# Fitting a minibinder to a Pseudomonas AraC-family regulator

The starting design is an 89-residue minibinder with two helices and no reliably predicted position on its target, an AraC-family transcriptional regulator from Pseudomonas. All structures and binding effects here are computed, so experiments might show something different.

Target: MTYVFESVLQDQNMRYSSSGKKAVNPRAVIRVAFILMDNFSLMSFTAAMDALVTANLMGDAPIFDIVKIGLKGRVAMSDLGIAIPTDLDLSELRARHDLLLVVGGLRVDLKSTPCLRRKLFAAASAGTSLGGLWNGAYFLADARVMGGHTCAVHPDGRAMMADAFPDLRISDRSHVVDLERVTCAGASSSLRMMLEYIRVTKGSSLARAVEEILGCDEHEQVCGVSTVAVDSDPTLPQALKVALELMQKNIEEPLSLDDLAACAGISKRQLERRFFRFIGAAPARYYLELRLTRARQLVLQTNRSITDIAMATGFISMPHFHRRFRDFFDAAPGSYRATYEVRK

Starting binder: MSKEILELLREFLEILNKIRDKLYNLMYELHMMVEMNPKNKKDKKIVEELQKELRKFQKFVNDFEDFVEFEEEEEDRRDSRRDRRRRRR

Structure prediction before any mutation:
């Protein structure tokens, strides 16, 4: 940052709450490497890298050290026909990074090589966190380093992945971050995946700062269920669509599962089965998450008391509301609001 | 630290990196062989224990590399300061 305008905002945006800068020489720099497959998704790559670069701009010292790796030589051709200079060739890669991401894409050929398999195995054996963007998880599974982990992969590749790797656990989520394996479906989910990685490794304050600068809407991340499954999935049974609409319209006074089922024209047991089959969660769990999502919005967007918000979202027990909110959002409602109000 | 000592430390690090790379290649072969015979739990345990020891070695190599890189950056800063003092006129 060399622009005078940006330096004026450094302390006033309050992202680290301090001009109490530290001339600490941190050896805590997180080393991140991107393996760029031939025809990799440029959108997925730049979304992930931009989060890391933005995080570096927020700090007084480097937070992430980022390298790009080409398969043959020091260049990688993206899916958009734009060549990206890389820092290393795959043969030069050593097992010294903290995070190693394979960047896939729609037009990436799912043919690995012995060199790639060995490098991924060596990284896993060294304790490096491994990840994949789009169909990048294919190469991790091919190297047999996904045992015991759940992965996210682009929806178009899920069936092929399940057939090719019968023991692989594949999630319907857009991204999965468990510290050792970091995967996403690609495109915009690459940004959300990387924001979660930053949150887990460097804290919520930095992740929120990056998210705010990049314009990412936080409430979409905390929904916990796919918006595609709710809004536009044509395979949903009509009874399930009715129940979902009723939940949306009855937040303050939640309907019982018996009432939801009756209005949808099915038994409670049928309602539960359809939720498990098409949504992947129990109806009560989904309804709770919906109410908690509304509560989060009210916490961030209004000055209403936490008690009023709990009541407005159908909770009658404040200890229960606090526990559920904390379980889902990693902070009590008051603490959650206080963190965001520091920006005022 | 003298430039000669720093050059020897860099050379030592390069040897450590080569040893590490060879060990990971052997571990990959062992891992694949054990995966082909999953019923042999003794072999699996041995490979797992070797992986633990190799991870400790990896940590040592990484810490040493960080140290060498830090010292090289300090030497570059000293050279830059000397160059600026000479060009002051």
């Amino acid at each position: 940052m060399t622009y005078v305008f940006e330096s004026v905002l450094q302390d006033q945006n309050m992202r680290y709450s301090s001009s109490g800068k530290k001339a600490v020489n941190p050896r805590a720099v997180i080393r991140v490497a991107f393996i760029l497959m031939d025809n990799f998704s440029l959108m997925s790559f730049t979304a992930a890298m931009d989060a890391l670069v933005t995080a570096n701009l927020m700090g007084d010292a480097p937070i992430f050290d980022i390298v790009k790796i080409g398969l043959k030589g020091r260049v990688a051709m993206s899916d958009l026909g734009i060549a990206i200079p890389t820092d290393l060739d795959l043969s030069e890669l050593r097992a010294r990074h903290d995070l190693l991401l394979v960047v896939g894409g729609l037009r990436v050929d799912l043919k690995s090589t012995p060199c790639l398999r060995r490098k991924l195995f060596a990284a896993a054996s060294a304790g490096t966190s491994l990840g994949g963007l789009w169909n990048g998880a294919y190469f991790l599974a091919d190297a047999r380093v996904m045992g015991g982990h759940t992965c996210a992969v682009h929806p178009d590749g899920r069936a092929m992945m399940a057939d090719a790797f019968p023991d692989l656990r594949i999630s319907d989520r857009s991204h999965v971050v468990d510290l050792e394996r970091v995967t996403c479906a690609g495109a915009s989910s690459s940004l959300r995946m990387m924001l979660e990685y930053i949150r887990v490794t460097k804290g919520s304050s930095l992740a929120r700062a990056v998210e705010e600068i990049l314009g990412c809407d936080e409430h979409e991340q905390v929904c916990g269920v796919s918006t595609v499954a709710v809004d536009s999935d044509p395979t949903l049974p009509q009874a399930l669509k009715v129940a979902l609409e009723l939940m949306q319209k009855n937040i303050e006074e939640p309907l019982s599962l018996d009432d939801l089922a009756a209005c949808a024209g099915i038994s409670k047991r049928q309602l539960e089965r359809r939720f498990f089959r098409f949504i992947g969660a129990a109806p009560a769990r989904y309804y709770l998450e919906l109410r908690l999502t509304r509560a989060r919005q009210l916490v961030l967007q209004t000055n209403r008391s936490i008690t009023d918000i709990a009541m407005a979202t159908g909770f009658i027990s404040m200890p229960h509301f606090h526990r559920r909110f904390r379980d889902f959002f990693d902070a009590a409602p008051g603490s959650y609001r206080a963190t965001y109000e520091v920006r005022k | 630290m003298s430039k000669e000592i720093l050059e020897l430390l860099r050379e030592f690090l390069e040897i450590l990196n080569k040893i590490r790379d060879k060990l990971y290649n052997l571990m990959y072969e062992l891992h694949m062989m054990v995966e082909m015979n999953p019923k042999n739990k003794k072999d699996k345990k041995i490979v797992e224990e070797l992986q633990k020891e190799l991870r400790k070695f990896q940590k040592f190599v990484n810490d040493f590399e960080d140290f060498v890189e830090f010292e090289e950056e300090e030497e570059d800063r000293r050279d830059s300061r000397r160059d600026r003092r000479r060009r002051r006129r």

Each round makes replacements in the parent, the best binder so far.

## The binder's helices

Round 1. What do Met32Tyr in helix 1 and Gln58Trp and Glu65Tyr in helix 2 do?

Result: The variant is predicted to bind more weakly. Despite the added aromatic rings, it has no settled pose, so contacts cannot explain the loss.

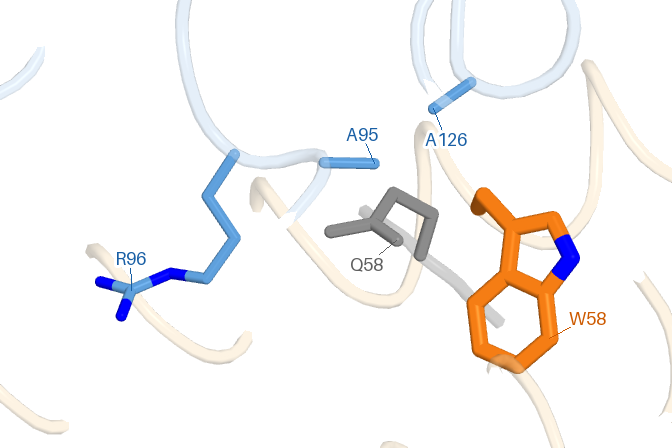
Gln58Trp (old side chain gray, new orange) with target Ala95, Arg96 and Ala126 (blue). Here and below, any dashes link polar atoms that lie close in one sampled model; the text counts only contacts that most of the models share.

Round 2. What about Tyr28Glu, Glu29Asn and Glu35Pro in helix 1, with Glu65Lys?

Result: Predicted binding weakens, and the pose stays uncertain. Proline can disrupt a helix, but its effect is not isolated.

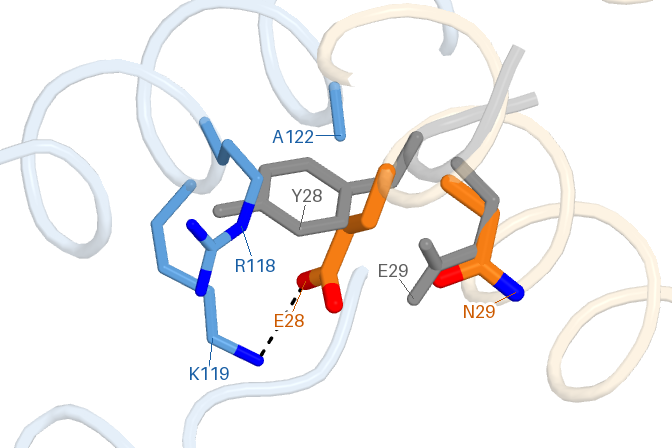
Tyr28Glu and Glu29Asn with target Arg118, Lys119 and Ala122, the parent overlaid on the new pose.

Round 3. How do Arg20Trp and Tyr24Ala in helix 1 and Arg55Leu in helix 2 fare?

Result: Predicted binding is about the same. Trading arginines for hydrophobic residues while shortening position 24 yields no dependable placement.

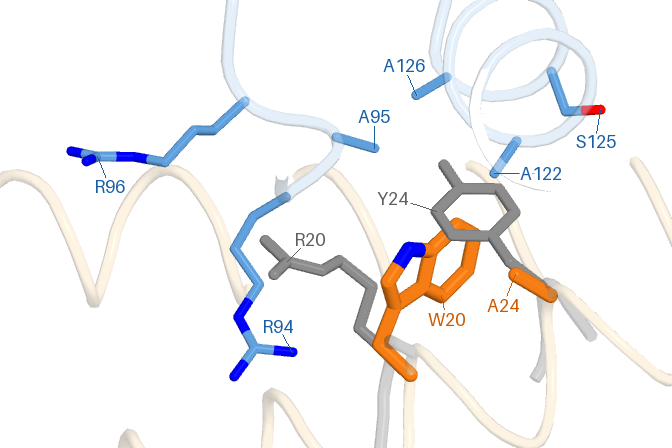
Tyr24Ala and Arg20Trp with target Arg94, Ala95 and Ala122.

Round 4. What follows from Asp21Ser, Tyr24Phe and Tyr28Arg in helix 1 and Glu69Asp in helix 2?

Result: This design is expected to bind more weakly, with no trustworthy contacts to say why.

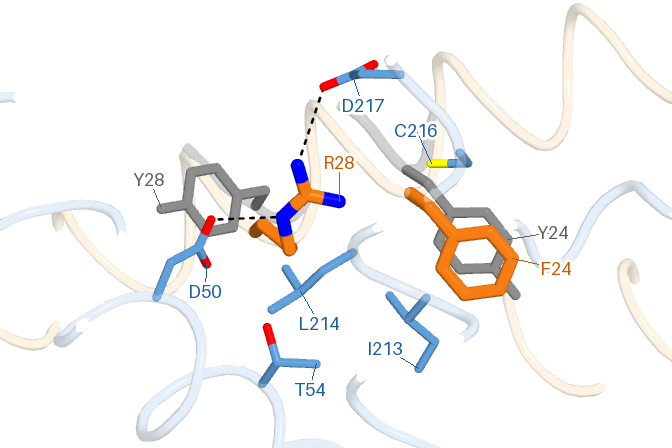
Tyr28Arg and Tyr24Phe with target Asp50, Ile213 and Asp217, the parent overlaid on the new pose.

Round 5. What if Tyr28Phe accompanies Gln51Ala and Glu65Gln in helix 2?

Result: Modelled binding hardly changes. The less polar surface still finds no definite site, and the starting design remains the parent.

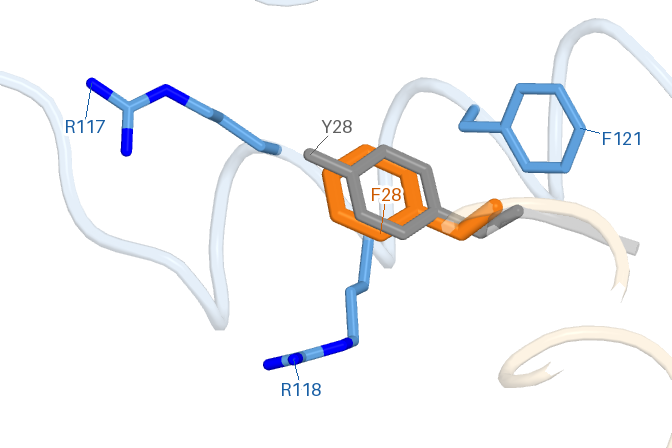
Tyr28Phe with target Arg117, Arg118 and Phe121.

Round 6. What does Tyr24Leu do?

Result: The design is predicted to bind far more tightly and becomes the parent. It now has a defined pose, with Leu24 against target Ala122. Leucine probably fits this small nonpolar spot better than a bulky ring does, and fills it better than alanine, although the earlier alanine and phenylalanine came with other replacements.

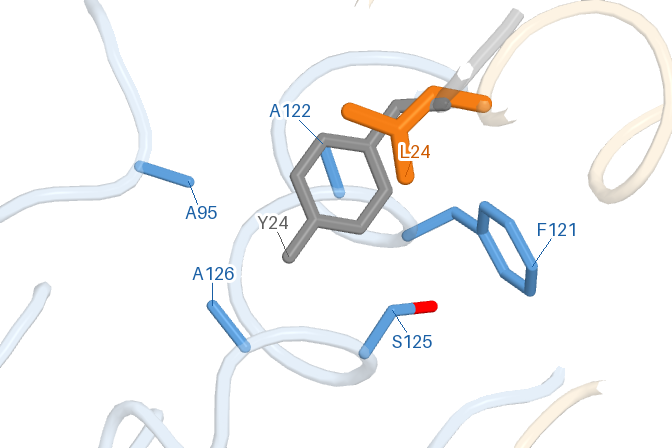
Tyr24Leu with target Phe121, Ala122, Ser125 and Ala126.

## Around target Arg94, Arg96 and Phe121

Round 7. How do Asn17Gln, Asn25His and Glu29Ser in helix 1 fare with Arg55Tyr?

Result: Weaker binding is predicted. Position 17 loses its hydrogen bond to target Arg94, and position 29 its salt bridge to target Arg118, which position 25 still only grazes. Tyr55 rests against target Ala126 and Gly127 but lacks arginine's hydrogen bond to the target Ala124 backbone. Binder Asn62, Asp66 and Glu69 also lose polar contacts, suggesting a widespread loosening.

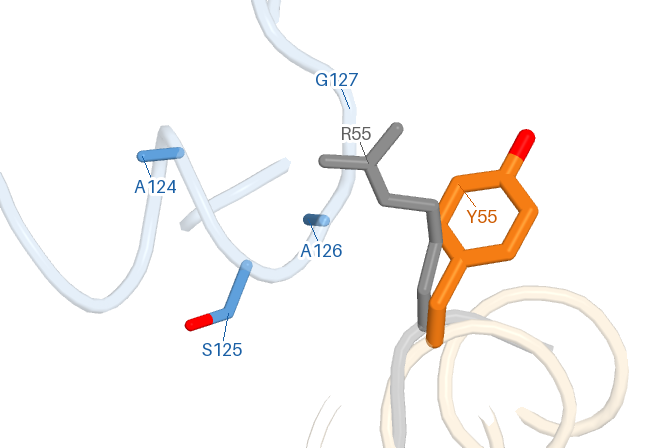
Arg55Tyr with target Ala124, Ala126 and Gly127.

Round 8. What happens with Glu65Asp?

Result: The variant is predicted to bind more weakly. Glu65 forms salt bridges with Arg94 and Arg96 in a target loop, whereas Asp65 keeps only Arg94. The charge is unchanged, so the shorter reach is the likely cause in this parent.

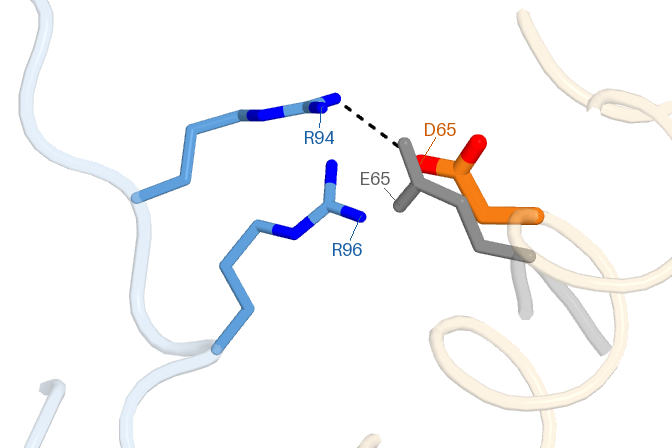
Glu65Asp with target Arg94 and Arg96.

Round 9. What comes of Ile5Leu and His31Phe in helix 1, with Gln58Ser?

Result: Predicted binding tightens, and all three replacements are carried forward. Phe31 keeps histidine's packing against target Phe121 and Arg144 but gives up its backbone hydrogen bonds. Ser58 stays against target Ala126 and lets go of Ser125, while position 5 makes no lasting contact.

Elsewhere, binder Arg20 gains a hydrogen bond to the target Ala95 backbone and Leu24 reaches target Ser125, though binder Met27, Met32 and Glu35 lose packing. A nonpolar ring may suit target Phe121 better, but no replacement can be credited alone.

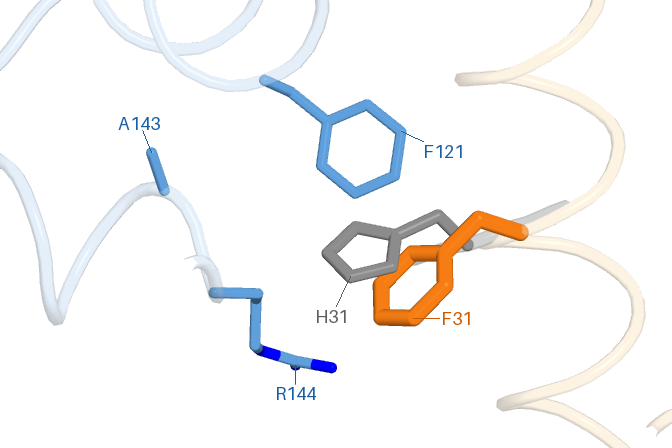
His31Phe with target Phe121, Ala143 and Arg144.

## Around target Pro26 and the Arg94 loop

Round 10. What do Lys18Asp in helix 1 and Phe70Trp, Glu73Ile and Arg86Gly in helix 2 do?

Result: The variant is predicted to bind more tightly and takes over as parent. Lys18 had no steady partner, but Asp18 forms a salt bridge with target Arg94. Binder Glu14 and Asp21 join it as Glu65 releases that arginine.

Where Phe70 only brushed the target, Trp70 lies against its Asn25 and Pro26, and Ile73 newly meets that proline. Position 86 stays out of contact. Better charge pairing and more nonpolar packing may both contribute.

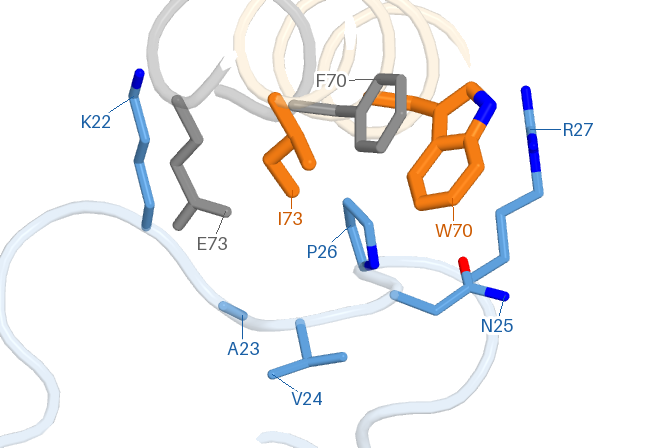
Phe70Trp and Glu73Ile with target Val24, Asn25 and Pro26.

Round 11. What about Asn17Gln, Glu29Arg and Glu65His?

Result: Computed binding stays level, and the parent is kept. Gln17 eases away from target Arg94, and the salt bridges of binder positions 14 and 29 disappear. His65 holds target Arg96 through a hydrogen bond in place of a salt bridge. The contacts do not explain why these losses cost so little.

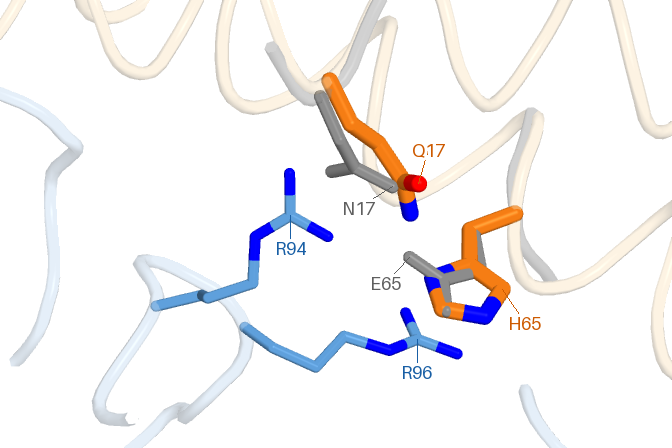
Glu65His and Asn17Gln with target Arg94 and Arg96.

Round 12. How do Asn17Phe, Asp21Trp, Met27Phe and Gln51Asp fare?

Result: The design is predicted to bind far more weakly and loses its defined pose. In the parent, Asn17 and Asp21 engage target Arg94, Met27 skims target Phe121, and Gln51 hydrogen-bonds to target Ser125. Large rings may crowd the arginine while removing an acidic partner, though the cause is not isolated.

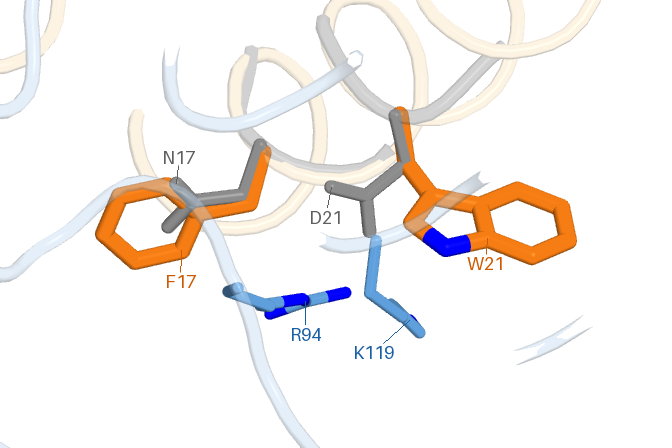
Asp21Trp and Asn17Phe with target Arg94 and Lys119, the variant overlaid on the parent's pose.

Round 13. What follows from Asp66Ala, Glu69Arg and Ile73Leu in helix 2?

Result: Binding is expected to weaken. Positions 66 and 69 lose their salt bridges to target Arg31 and Arg96, and Leu73 leaves target Pro26. Binder Glu65 picks up target Arg31, but binder Asn62 loses its hydrogen bonds. Removing acids and adding a positive charge probably suits this basic patch poorly.

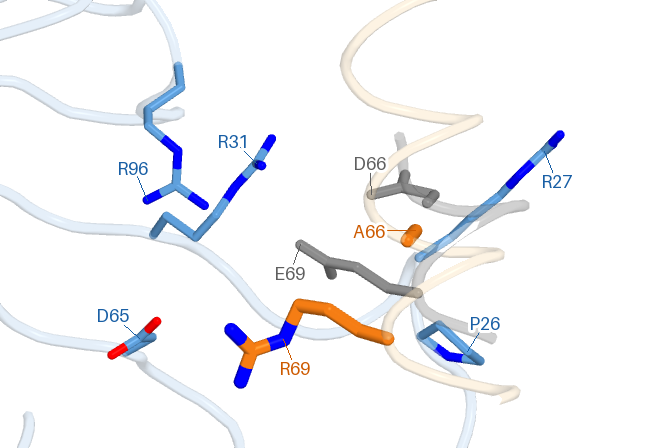
Asp66Ala and Glu69Arg with target Pro26, Arg31 and Arg96.

Round 14. What does Glu65Asp do in the current parent?

Result: Predicted binding is essentially unchanged, so Glu65 stays. Unlike in round 8, aspartate preserves the packing and salt bridge with target Arg96. With helix 1 acids now attending to target Arg94, the shorter side chain may be enough.

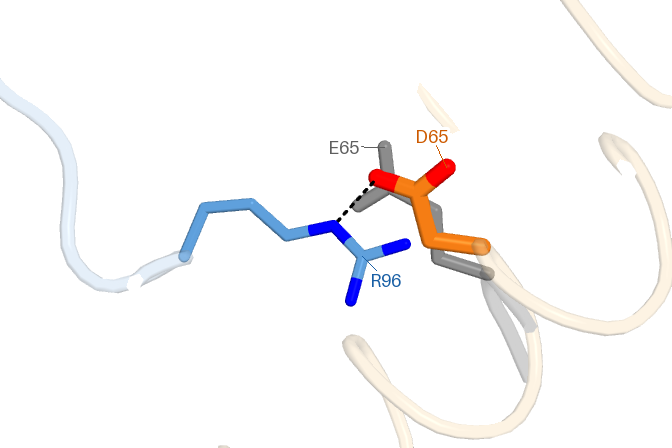
Glu65Asp with target Arg96.

## The target helix bearing Phe121

Round 15. What comes of Met27Phe, Phe31Tyr and Gln51Tyr?

Result: The variant is modelled to bind more weakly. Phe27 makes fuller contact with target Phe121 and Ser125, but Tyr31 loses target Arg144, and Tyr51 leans on target Ser125 without glutamine's hydrogen bond. Binder Glu69 also slips off target Pro26. The added packing apparently fails to offset these losses.

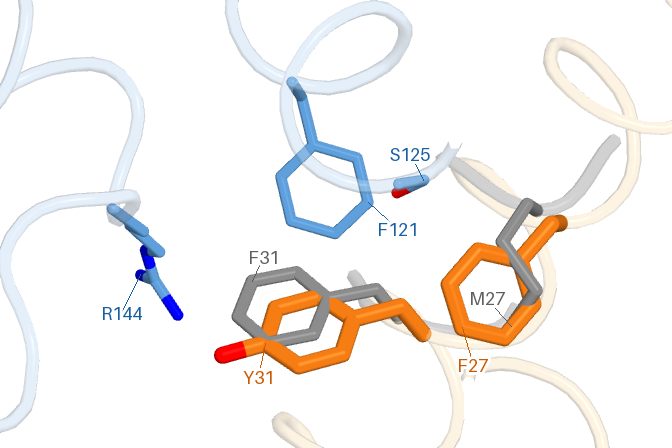
Phe31Tyr and Met27Phe with target Phe121, Ser125 and Arg144.

Round 16. What happens with Leu24Arg, Tyr28Phe, Phe31Tyr and Glu65Arg?

Result: Much weaker binding is predicted, with no reliable pose. In the parent, Leu24 sits against target Ala122, Ser125 and Ala126, while Tyr28 and Phe31 meet target Phe121. Arginine at 24 would put charge on a largely nonpolar patch, and at 65 it would face target Arg96. Either could hurt, as could the altered rings.

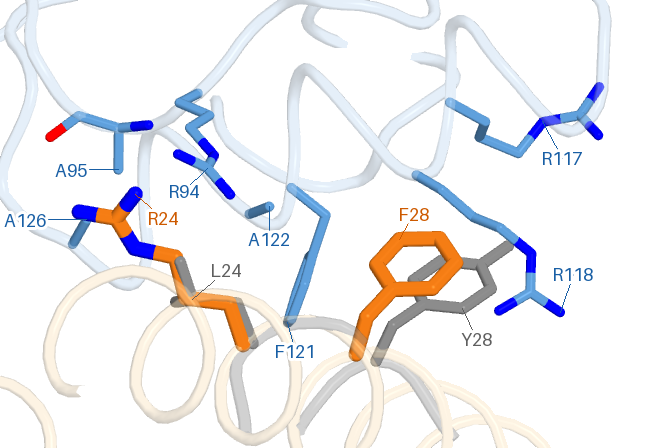
Leu24Arg and Tyr28Phe with target Arg118, Phe121 and Ala122, the variant overlaid on the parent's pose.

## The whole interface

The best design comes from round 10 and is predicted to bind far more tightly than the start. It carries Ile5Leu, Lys18Asp, Tyr24Leu, His31Phe, Gln58Ser, Phe70Trp, Glu73Ile and Arg86Gly.

Final binder: MSKELLELLREFLEILNDIRDKLLNLMYELFMMVEMNPKNKKDKKIVEELQKELRKFSKFVNDFEDFVEWEEIEEDRRDSRRDRRGRRR

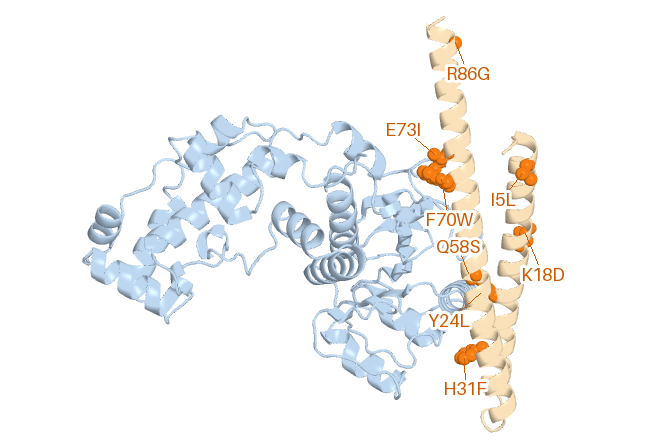
The final complex, target pale blue and binder pale orange, with replaced side chains as orange spheres.

The predictions favor a medium-sized aliphatic residue at binder position 24, facing target Ala122 and Ala126. Leucine there is the only gain traced to a single replacement. The favored design also sets Tyr28 and Phe31 against target Phe121, and hydrophobic Trp70 and Ile73 against target Pro26.

Around that packing, the predictions favor acids at binder positions 14, 18 and 21 for target Arg94, and at 66 and 69 for target Arg31 and Arg96. Binder Arg20, Gln51, Arg55 and Asn62 supply hydrogen bonds, while position 65 accepts either acid in this design.

Judging from grouped replacements, it seems best to avoid charge at position 24, positive residues facing target Arg96, and bulky rings in place of the polar residues at 17, 21, 51 and 55.